The binder covered a largely helical face of the target, a DUF4258 domain-containing protein from Bacillales. This surface combined a patch of aliphatic and aromatic side chains with a short strand and an acidic loop along its edge.

Target sequence: MDHMKNHWDQEMILIRKTVSEPEGIQFTSHVVLERMAERDISLIDIGFTFLTGRIYEGYDCGQYPRYRNPDPFRTVCGKSSKGELITVGIAFKSNGIIAVTTCYKGVPERLKQLFE

Starting binder sequence: SKEDKKVKALKERFKRLLSSTKELLDIIEEIVESNGVSEIIRIKFKAAEIVINMLMKRAEKSKSPKRVKRLIKKMEDVREFLIDLLEEMEKESQ

Here is the predicted structure of the unmutated complex.
Amino acid sequence: MDHMKNHWDQEMILIRKTVSEPEGIQFTSHVVLERMAERDISLIDIGFTFLTGRIYEGYDCGQYPRYRNPDPFRTVCGKSSKGELITVGIAFKSNGIIAVTTCYKGVPERLKQLFE
Amino acid sequence: SKEDKKVKALKERFKRLLSSTKELLDIIEEIVESNGVSEIIRIKFKAAEIVINMLMKRAEKSKSPKRVKRLIKKMEDVREFLIDLLEEMEKESQ
Repeated sequence: MDHMKNHWDQEMILIRKTVSEPEGIQFTSHVVLERMAERDISLIDIGFTFLTGRIYEGYDCGQYPRYRNPDPFRTVCGKSSKGELITVGIAFKSNGIIAVTTCYKGVPERLKQLFE
Repeated sequence: SKEDKKVKALKERFKRLLSSTKELLDIIEEIVESNGVSEIIRIKFKAAEIVINMLMKRAEKSKSPKRVKRLIKKMEDVREFLIDLLEEMEKESQ
């Protein structure tokens, strides 16, 4: 557990460095951006969450149950610029870009005990 | 083409909005660098900077009028956020 925490802390440093690059973040589709608007989550909220959040879950390539994710996936949880808990799912693309695949207010049910 | 002219016009609108937004970002940056602002304000400034840079690059690459229109709306949201941030900084300094 401690070595996994260290690894993900290193990945968070990389995430923060990557999102500071103009082309470092992409959204997998316009549907993700539409869902953000419907959920009242701004791009600023996403940026703030990356700057202050931590990784709480991760699945390397093919390890996500029944989906077999093609890129390493990580769940970043943190507070938005408005102080609300936000979850942002990301994929580490092979070209070094971070792709936002999902985002929503709150945290996954399996993680709720960590945020009491 | 007609669509190319639409995209070009929308990109010019985006560039004017970007210029105005960057002027506001520069004002805020100077306050952040010269004054002791709270950590939350510093992070809000950095998040806005990240988003502005991302929107600028996406607009440069876009070939779709619909996409540029969405980018304009997103930049307007950032500008509003920065106005609110400046007000917050003024309250914090009092």

All structures and binding effects described here were computed, and none was measured in a laboratory. The starting design, a 94-residue minibinder, served as the initial working design. It laid its second helix across the target, with support from its third.

The first variant, p.Lys57Asn with p.Arg67Gln, was predicted to weaken binding. In the second helix, Asn57 lay against target Pro22 and Glu23 as the lysine had, and added a hydrogen bond to the Pro22 backbone. Position 67, in the third helix, had no stable contact before or after. Both edits removed positive charge, but the contacts did not explain the decline.

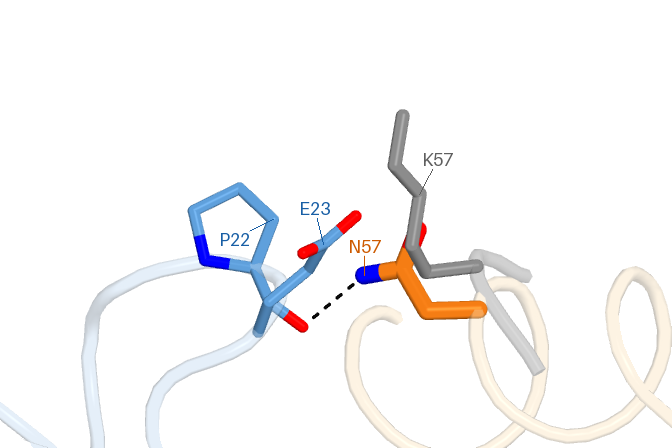
The p.Lys57Asn edit beside target Pro22 and Glu23, with the old side chain gray, the new one orange and target residues blue. The close-ups each come from a single predicted structure, whose polar contacts are dashed; some don't hold up in repeat predictions, and the text doesn't count them.

With p.Ser34Lys and p.Val51Ala, predicted affinity stayed about level. Position 34, in the first helix, remained off the interface. In the second helix, Val51 had touched target Leu43 and Ile44, whereas the smaller alanine reached only Leu43. Binder Asn53 gained hydrogen bonds to the backbone of target Val19 and Ser20, while binder Lys61 lost its salt bridge to target Glu23. These shifts may have offset each other, and neither edit was kept.

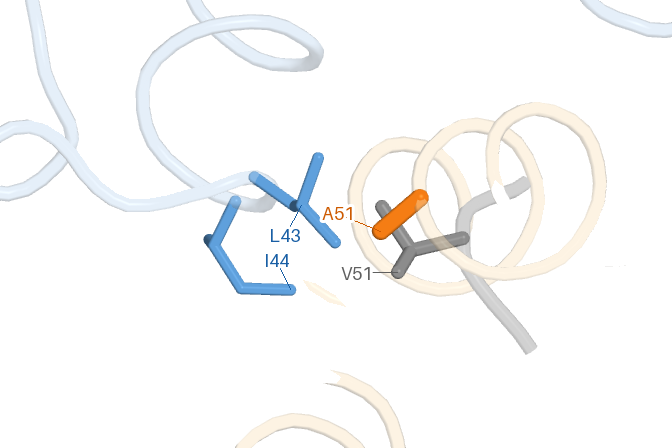
The p.Val51Ala edit with target Leu43 and Ile44.

Pairing p.Ile28Val with p.Lys57Ala also made little difference to predicted binding. Position 28 lay away from the target in the first helix, and Ala57 still touched target Pro22 and Glu23. A long, charged side chain therefore seemed dispensable at 57. The working design stayed as it was.

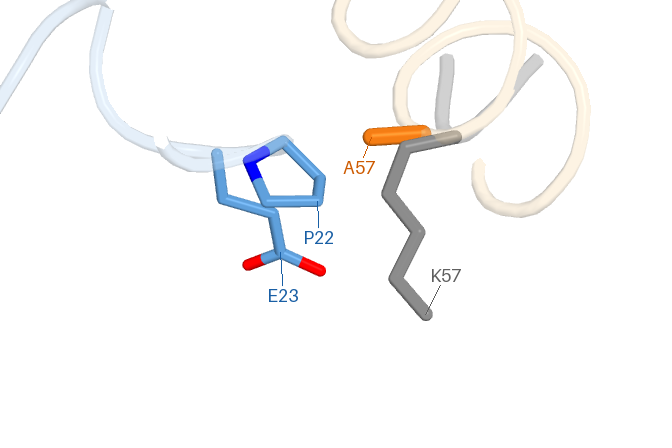
The p.Lys57Ala edit with target Pro22 and Glu23.

The combination of p.Lys44Trp and p.Phe81Trp was computed to be strongly unfavorable. Binder Lys44 had rested on target Phe48 and Ser81, and Phe81, in the binder's third helix, on target Ile44. With the tryptophans in place, no reliable bound arrangement emerged. Their broad, rigid rings may have been too large, although either could have been responsible.

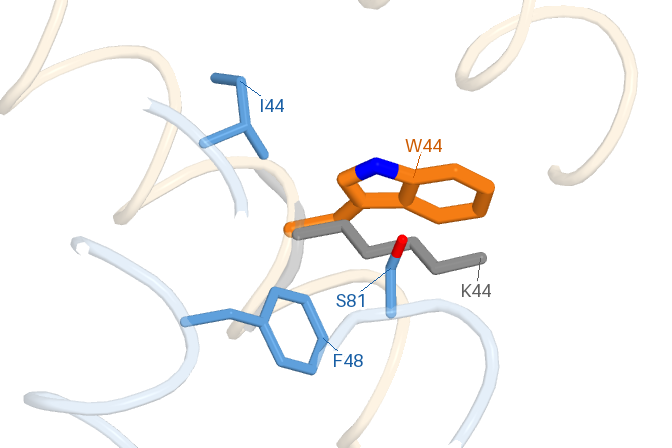
The p.Lys44Trp edit with target Ile44, Phe48 and Ser81.

Predicted affinity rose with p.Val51Ala and p.Lys74Leu. In the third helix, Lys74 had touched only target Leu43, while leucine reached Leu33 as well, placing an uncharged, branched side chain against nonpolar partners. Ala51 again gave up target Ile44, binder Ile50 picked up target Gly47, and the Asn53 hydrogen bonds reappeared. The same alanine and accompanying shifts had brought no gain alongside Lys34, so Leu74 was the likelier source of the benefit. This variant became the working design.

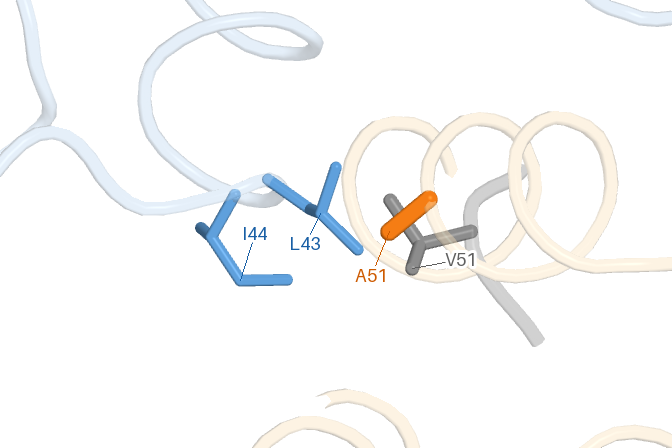
The p.Val51Ala edit against target Leu43 and Ile44.

Introducing p.Leu55Tyr and p.Leu74Gln was predicted to weaken binding sharply. Tyr55, in the second helix, kept the leucine's contact with target Leu43 and added a hydrogen bond to its backbone. Gln74, however, lost hold of both Leu33 and Leu43, and binder Ala47 and Ile50 left target Gly47. A polar amide probably suited that greasy patch poorly, and the tyrosine ring may also have displaced the helix.

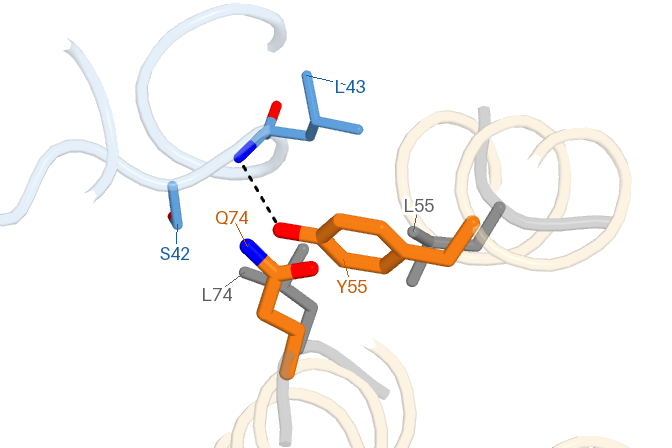
The p.Leu55Tyr and p.Leu74Gln edits with target Ser42 and Leu43, the old binder laid onto the new pose.

For p.Ala47Phe with p.Leu71Phe, predicted affinity fell steeply. Binder Ala47 had sat against target Gly47 and Phe48, and Leu71, in the third helix, against target His30. The variant could not be placed on the target with confidence. A glycine lets a neighboring helix approach closely, so a phenyl ring opposite it plausibly had no room, though Phe71 may have contributed.

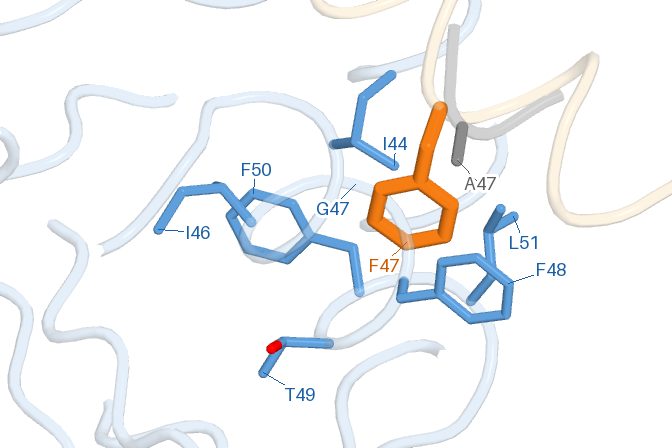
The p.Ala47Phe edit near target Gly47, Phe48 and Leu51, the variant laid onto the earlier design's pose.

The edits p.Lys44Phe and p.Val78Ile were together computed to be highly unfavorable. Binder Lys44 had lain along target Phe48, while Val78, in the third helix, only grazed target Leu43. No dependable complex was obtained. As with tryptophan, an aromatic ring at 44 may have fitted less easily than the flexible lysine, but the extra bulk at 78 could not be ruled out.

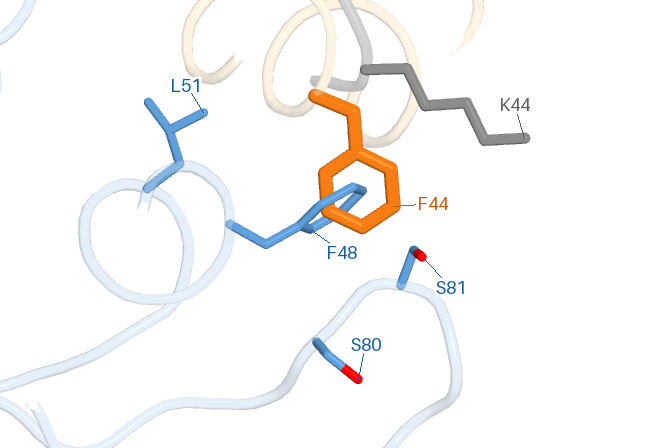
The p.Lys44Phe edit near target Phe48, Leu51 and Ser81, the variant laid onto the earlier design's pose.

A large drop in predicted affinity followed p.Leu55Phe and p.Arg67Asn. Phe55 still touched target Leu43, and Asn67 retained the contact with target His30 that the arginine made in the working design. Farther away, binder Ile40 lost target Phe48, while binder Leu71 and Val78 gained nonpolar contacts. These modest changes did not account for so large a loss, although a ring at 55 had again accompanied one.

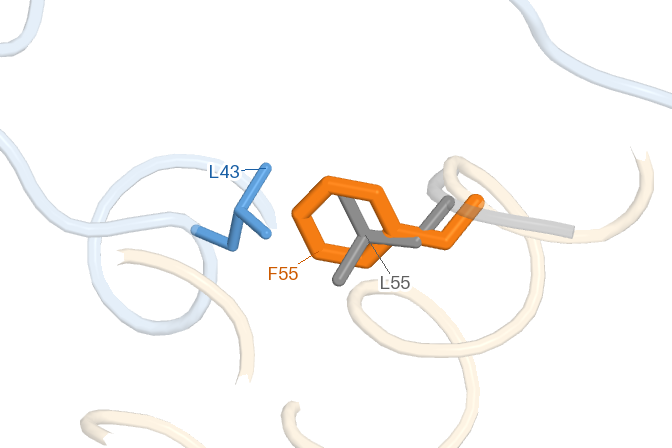
The p.Leu55Phe edit with target Leu43.

The variant carrying p.Met54Leu and p.Arg70Asn was computed to be roughly neutral and was not retained. In the middle of the interface, Met54 had contacted target Ile25, Phe27, Leu43 and Ile46. Leucine preserved the nonpolar character and traded Ile46 for Gln26. In the third helix, Arg70 had lain against target Glu34, whereas Asn70 merely brushed His30 and Leu33. Binder Glu60 also came near the like-charged target Glu23, so any benefit from leucine might have been masked.

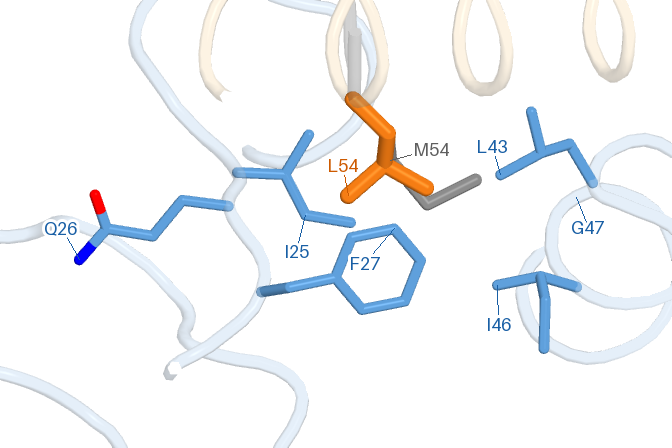
The p.Met54Leu edit among target Ile25, Gln26, Phe27, Leu43 and Ile46.

Combining p.Ile40His with p.Met54Leu was predicted to strengthen binding. Near the start of the second helix, Ile40 had touched target Phe48, but histidine made no lasting contact. Leu54 kept all of the methionine's partners, including target Ile46, and added Gln26. Elsewhere, binder Ile50 reached target Phe50, Arg70 reached target Leu33, and Arg67 formed a salt bridge with target Glu34, although Arg58 lost a hydrogen bond to the target Phe27 backbone. The binder may have seated better overall, but neither edit could be credited alone. Both were carried into the new working design.

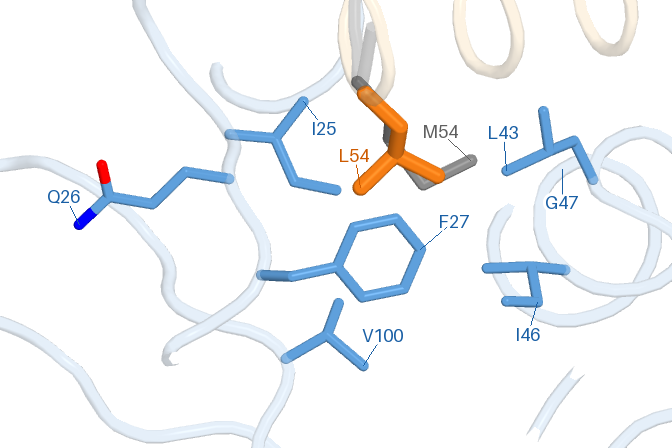
The p.Met54Leu edit with target Ile25, Gln26, Phe27, Leu43, Ile46 and Val100.

Predicted affinity was essentially unchanged by p.Ala47Ser and p.Ala48Gly. Ser47 stayed against target Gly47 and Phe48, reached Ile44 and formed a hydrogen bond to the Phe48 backbone. Binder position 48 only skimmed target Ile44 in either form, and binder Ile50 lost target Phe50. Serine was apparently small enough for this close approach, but the pair offered no net gain and was set aside.

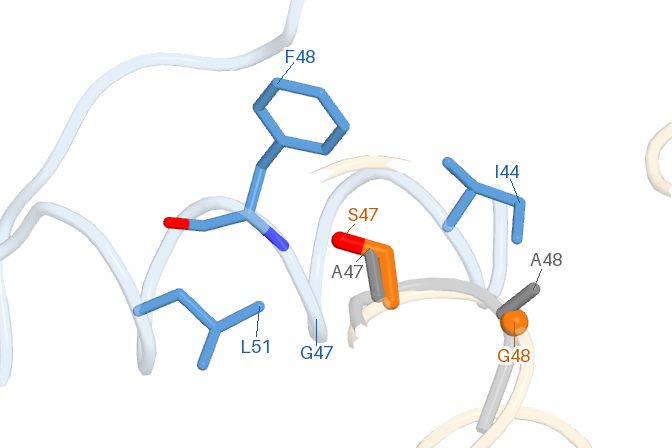
The p.Ala47Ser and p.Ala48Gly edits with target Ile44, Gly47, Phe48 and Leu51.

Next, p.Ile43Asn with p.Lys57Asn left predicted binding about where it was. Binder Ile43, in the second helix, had covered target Phe48 and Leu51, and asparagine retained only Phe48. At 57, a hydrogen bond to target Glu23 replaced the salt bridge that lysine made in the working design. Both positions seemed to tolerate a small polar side chain, perhaps because they lay toward the ends of the interface. Neither edit was adopted.

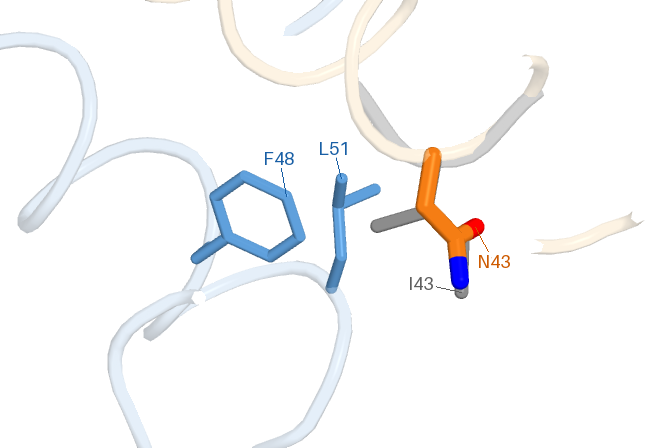
The p.Ile43Asn edit with target Phe48 and Leu51.

Together, p.Ala47Met and p.Asn53Pro were predicted to weaken binding severely. Ala47 had fitted against target Gly47 and Phe48, while Asn53 had touched target Pro22 and hydrogen-bonded to the backbone of Val19, Ser20 and Glu21. The variant had no trustworthy binding pose. Methionine probably crowded the space that had accepted serine, and proline could neither replace the asparagine's hydrogen bonds nor sit comfortably within a helix. Either problem might have sufficed.

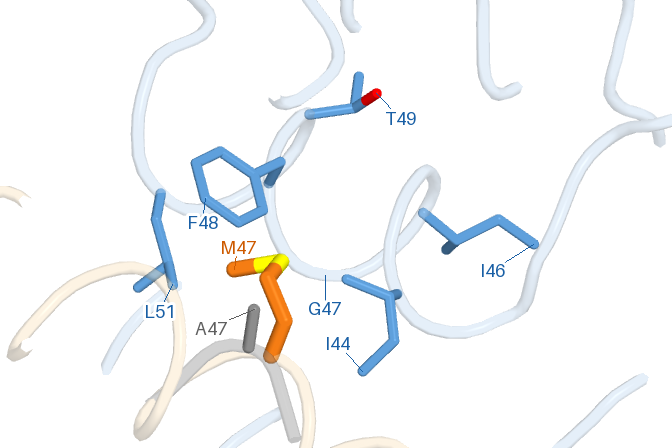
The p.Ala47Met edit near target Gly47, Phe48 and Leu51, the variant laid onto the earlier design's pose.

With p.Ile43Trp and p.Asn53Arg, predicted affinity fell a long way. Trp43 kept target Phe48 and Leu51 and added Thr52. Arg53 still bonded to the backbone of target Val19 and Ser20, but no longer to Glu21. Between them, binder Lys46 lost target Leu51, Ile50 lost Phe50 and Leu54 lost Gln26. The larger side chains may have gained their own contacts at the cost of the fit along the helix.

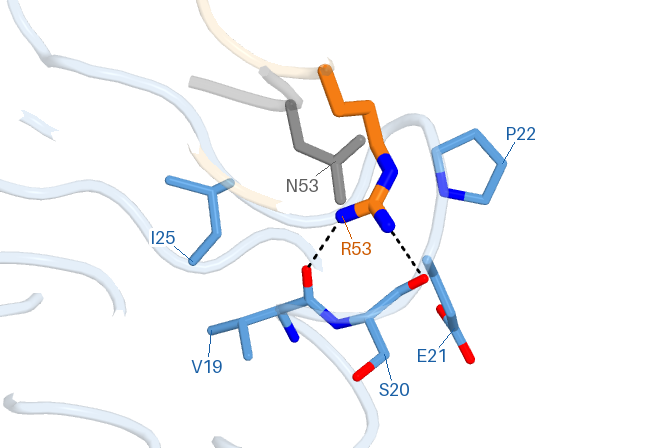
The p.Asn53Arg edit with target Val19, Ser20, Glu21 and Pro22.

The pair p.Leu54Asp and p.Phe81His was computed to be very unfavorable. Leu54 had nestled among target Ile25, Gln26, Phe27, Leu43 and Ile46, and binder Phe81 had covered target Ile44. No credible bound structure remained to compare. Burying a carboxylate among mostly nonpolar groups is costly, which made Asp54 the stronger suspect, though the more polar ring at 81 could have added to the loss.

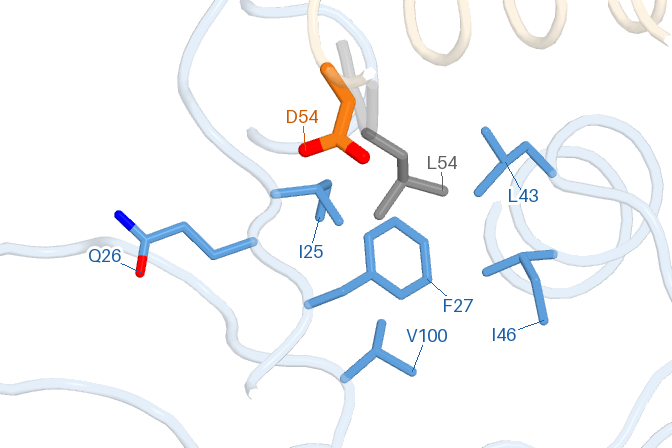
The p.Leu54Asp edit among target Ile25, Gln26, Phe27, Leu43 and Ile46.

Joining p.Ala47Ser to p.Lys57Asn produced no appreciable change in predicted affinity. Ser47 again reached target Ile44 and bonded to the Phe48 backbone. Asn57 exchanged the salt bridge with target Glu23 for hydrogen bonds to the backbone of Pro22 and Ile25. Meanwhile, binder Ile50, Leu54 and Leu74 lost target Phe50, Ile46 and Met36, respectively. The polar gains may have been balanced by looser nonpolar packing, and the working design stood.

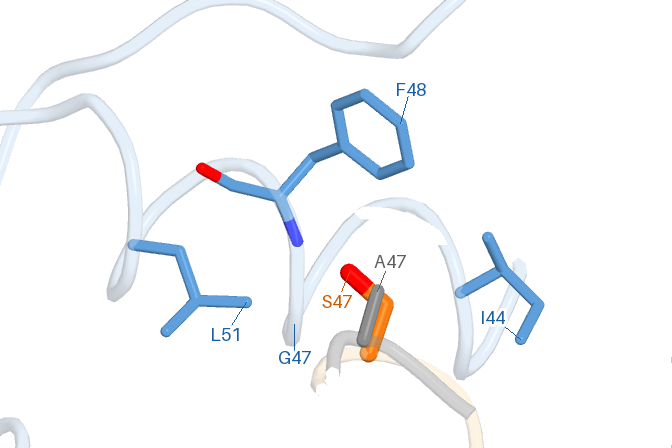
The p.Ala47Ser edit with target Ile44, Gly47, Phe48 and Leu51.

The third-helix edits p.Arg67Thr and p.Leu71Ile were predicted to weaken binding greatly. Arg67 had touched target His30 and paired with Glu34, while Leu71 had rested on His30 and Leu33. Neither replacement held a stable contact, and binder Asn53 lost its bonds to target Val19 and Glu21. Threonine and isoleucine both branch close to the backbone and probably lacked the reach or shape for this site, and threonine also had no charge to offer Glu34.

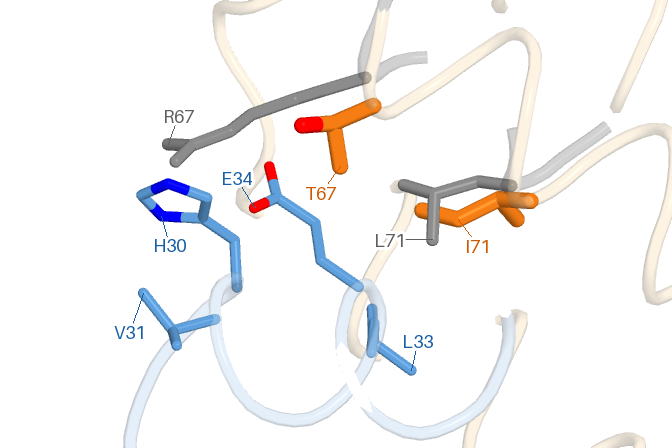
The p.Arg67Thr and p.Leu71Ile edits with target His30, Val31, Leu33 and Glu34.

Predicted affinity dropped heavily with p.Ile43Tyr and p.Leu55Trp. Tyr43 kept target Phe48 and Leu51, reached Thr52 and hydrogen-bonded to the backbone of Leu51 and Thr52. Trp55 stayed on target Leu43. However, binder Lys57 no longer lay against target Glu23, and Arg58 lost target Ser29 and His30. Bulky rings may have shifted the helix, a reading consistent with the earlier aromatic edits at both positions.

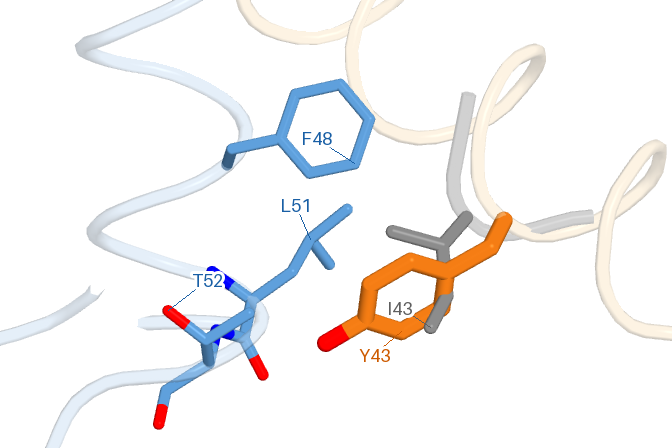
The p.Ile43Tyr edit with target Phe48, Leu51 and Thr52.

The best design overall was the working design carrying p.Ile40His, p.Val51Ala, p.Met54Leu and p.Lys74Leu. It was predicted to bind far more strongly than the starting design, and its interface was modelled with confidence.

Final binder sequence: SKEDKKVKALKERFKRLLSSTKELLDIIEEIVESNGVSEHIRIKFKAAEIAINLLMKRAEKSKSPKRVKRLIKLMEDVREFLIDLLEEMEKESQ

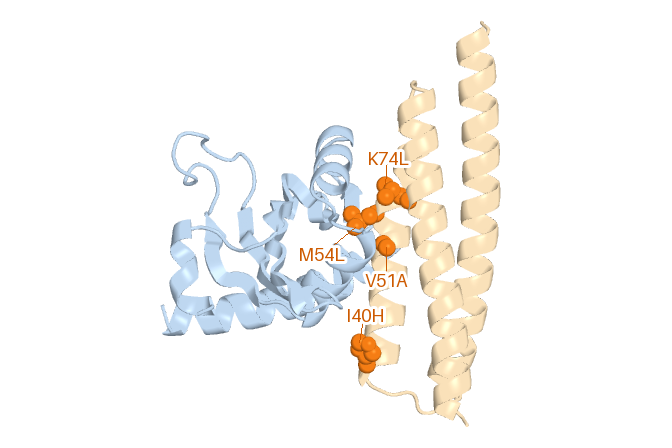
The whole final complex, with the target pale blue, the binder pale orange and side chains that differ from the start shown as orange spheres.

Because edits came in pairs, the preferences at single positions remained inferences. The predictions favored an aliphatic center on the binder: Leu54 among target Ile25, Phe27, Leu43 and Ile46, Ile50 against target Val19, Gly47, Phe50 and Leu51, Leu55 on target Leu43, and Leu74 across target Leu33, Met36 and Leu43. They favored small side chains where the helices came close, with alanine or serine at 47 opposite target Gly47 and alanine at 51. Around this center, the favored design used Asn53 to bond to the target backbone from Val19 to Glu21, Arg67 to pair with target Glu34, Leu71 to cover target His30 and Leu33, and Phe81 to cover target Ile44. Binder position 57 was comparatively permissive, and Ile40's contact with target Phe48 appeared expendable.

The predictions disfavored variants with aromatic rings at binder positions 43, 44 or 55, bulk at 47, proline or arginine at 53, aspartate at 54, glutamine at 74, or short polar replacements for Arg67. Added hydrogen bonds or larger rings alone did not signal higher predicted affinity, and the favored side chains were those that let both binder helices lie closely against the target.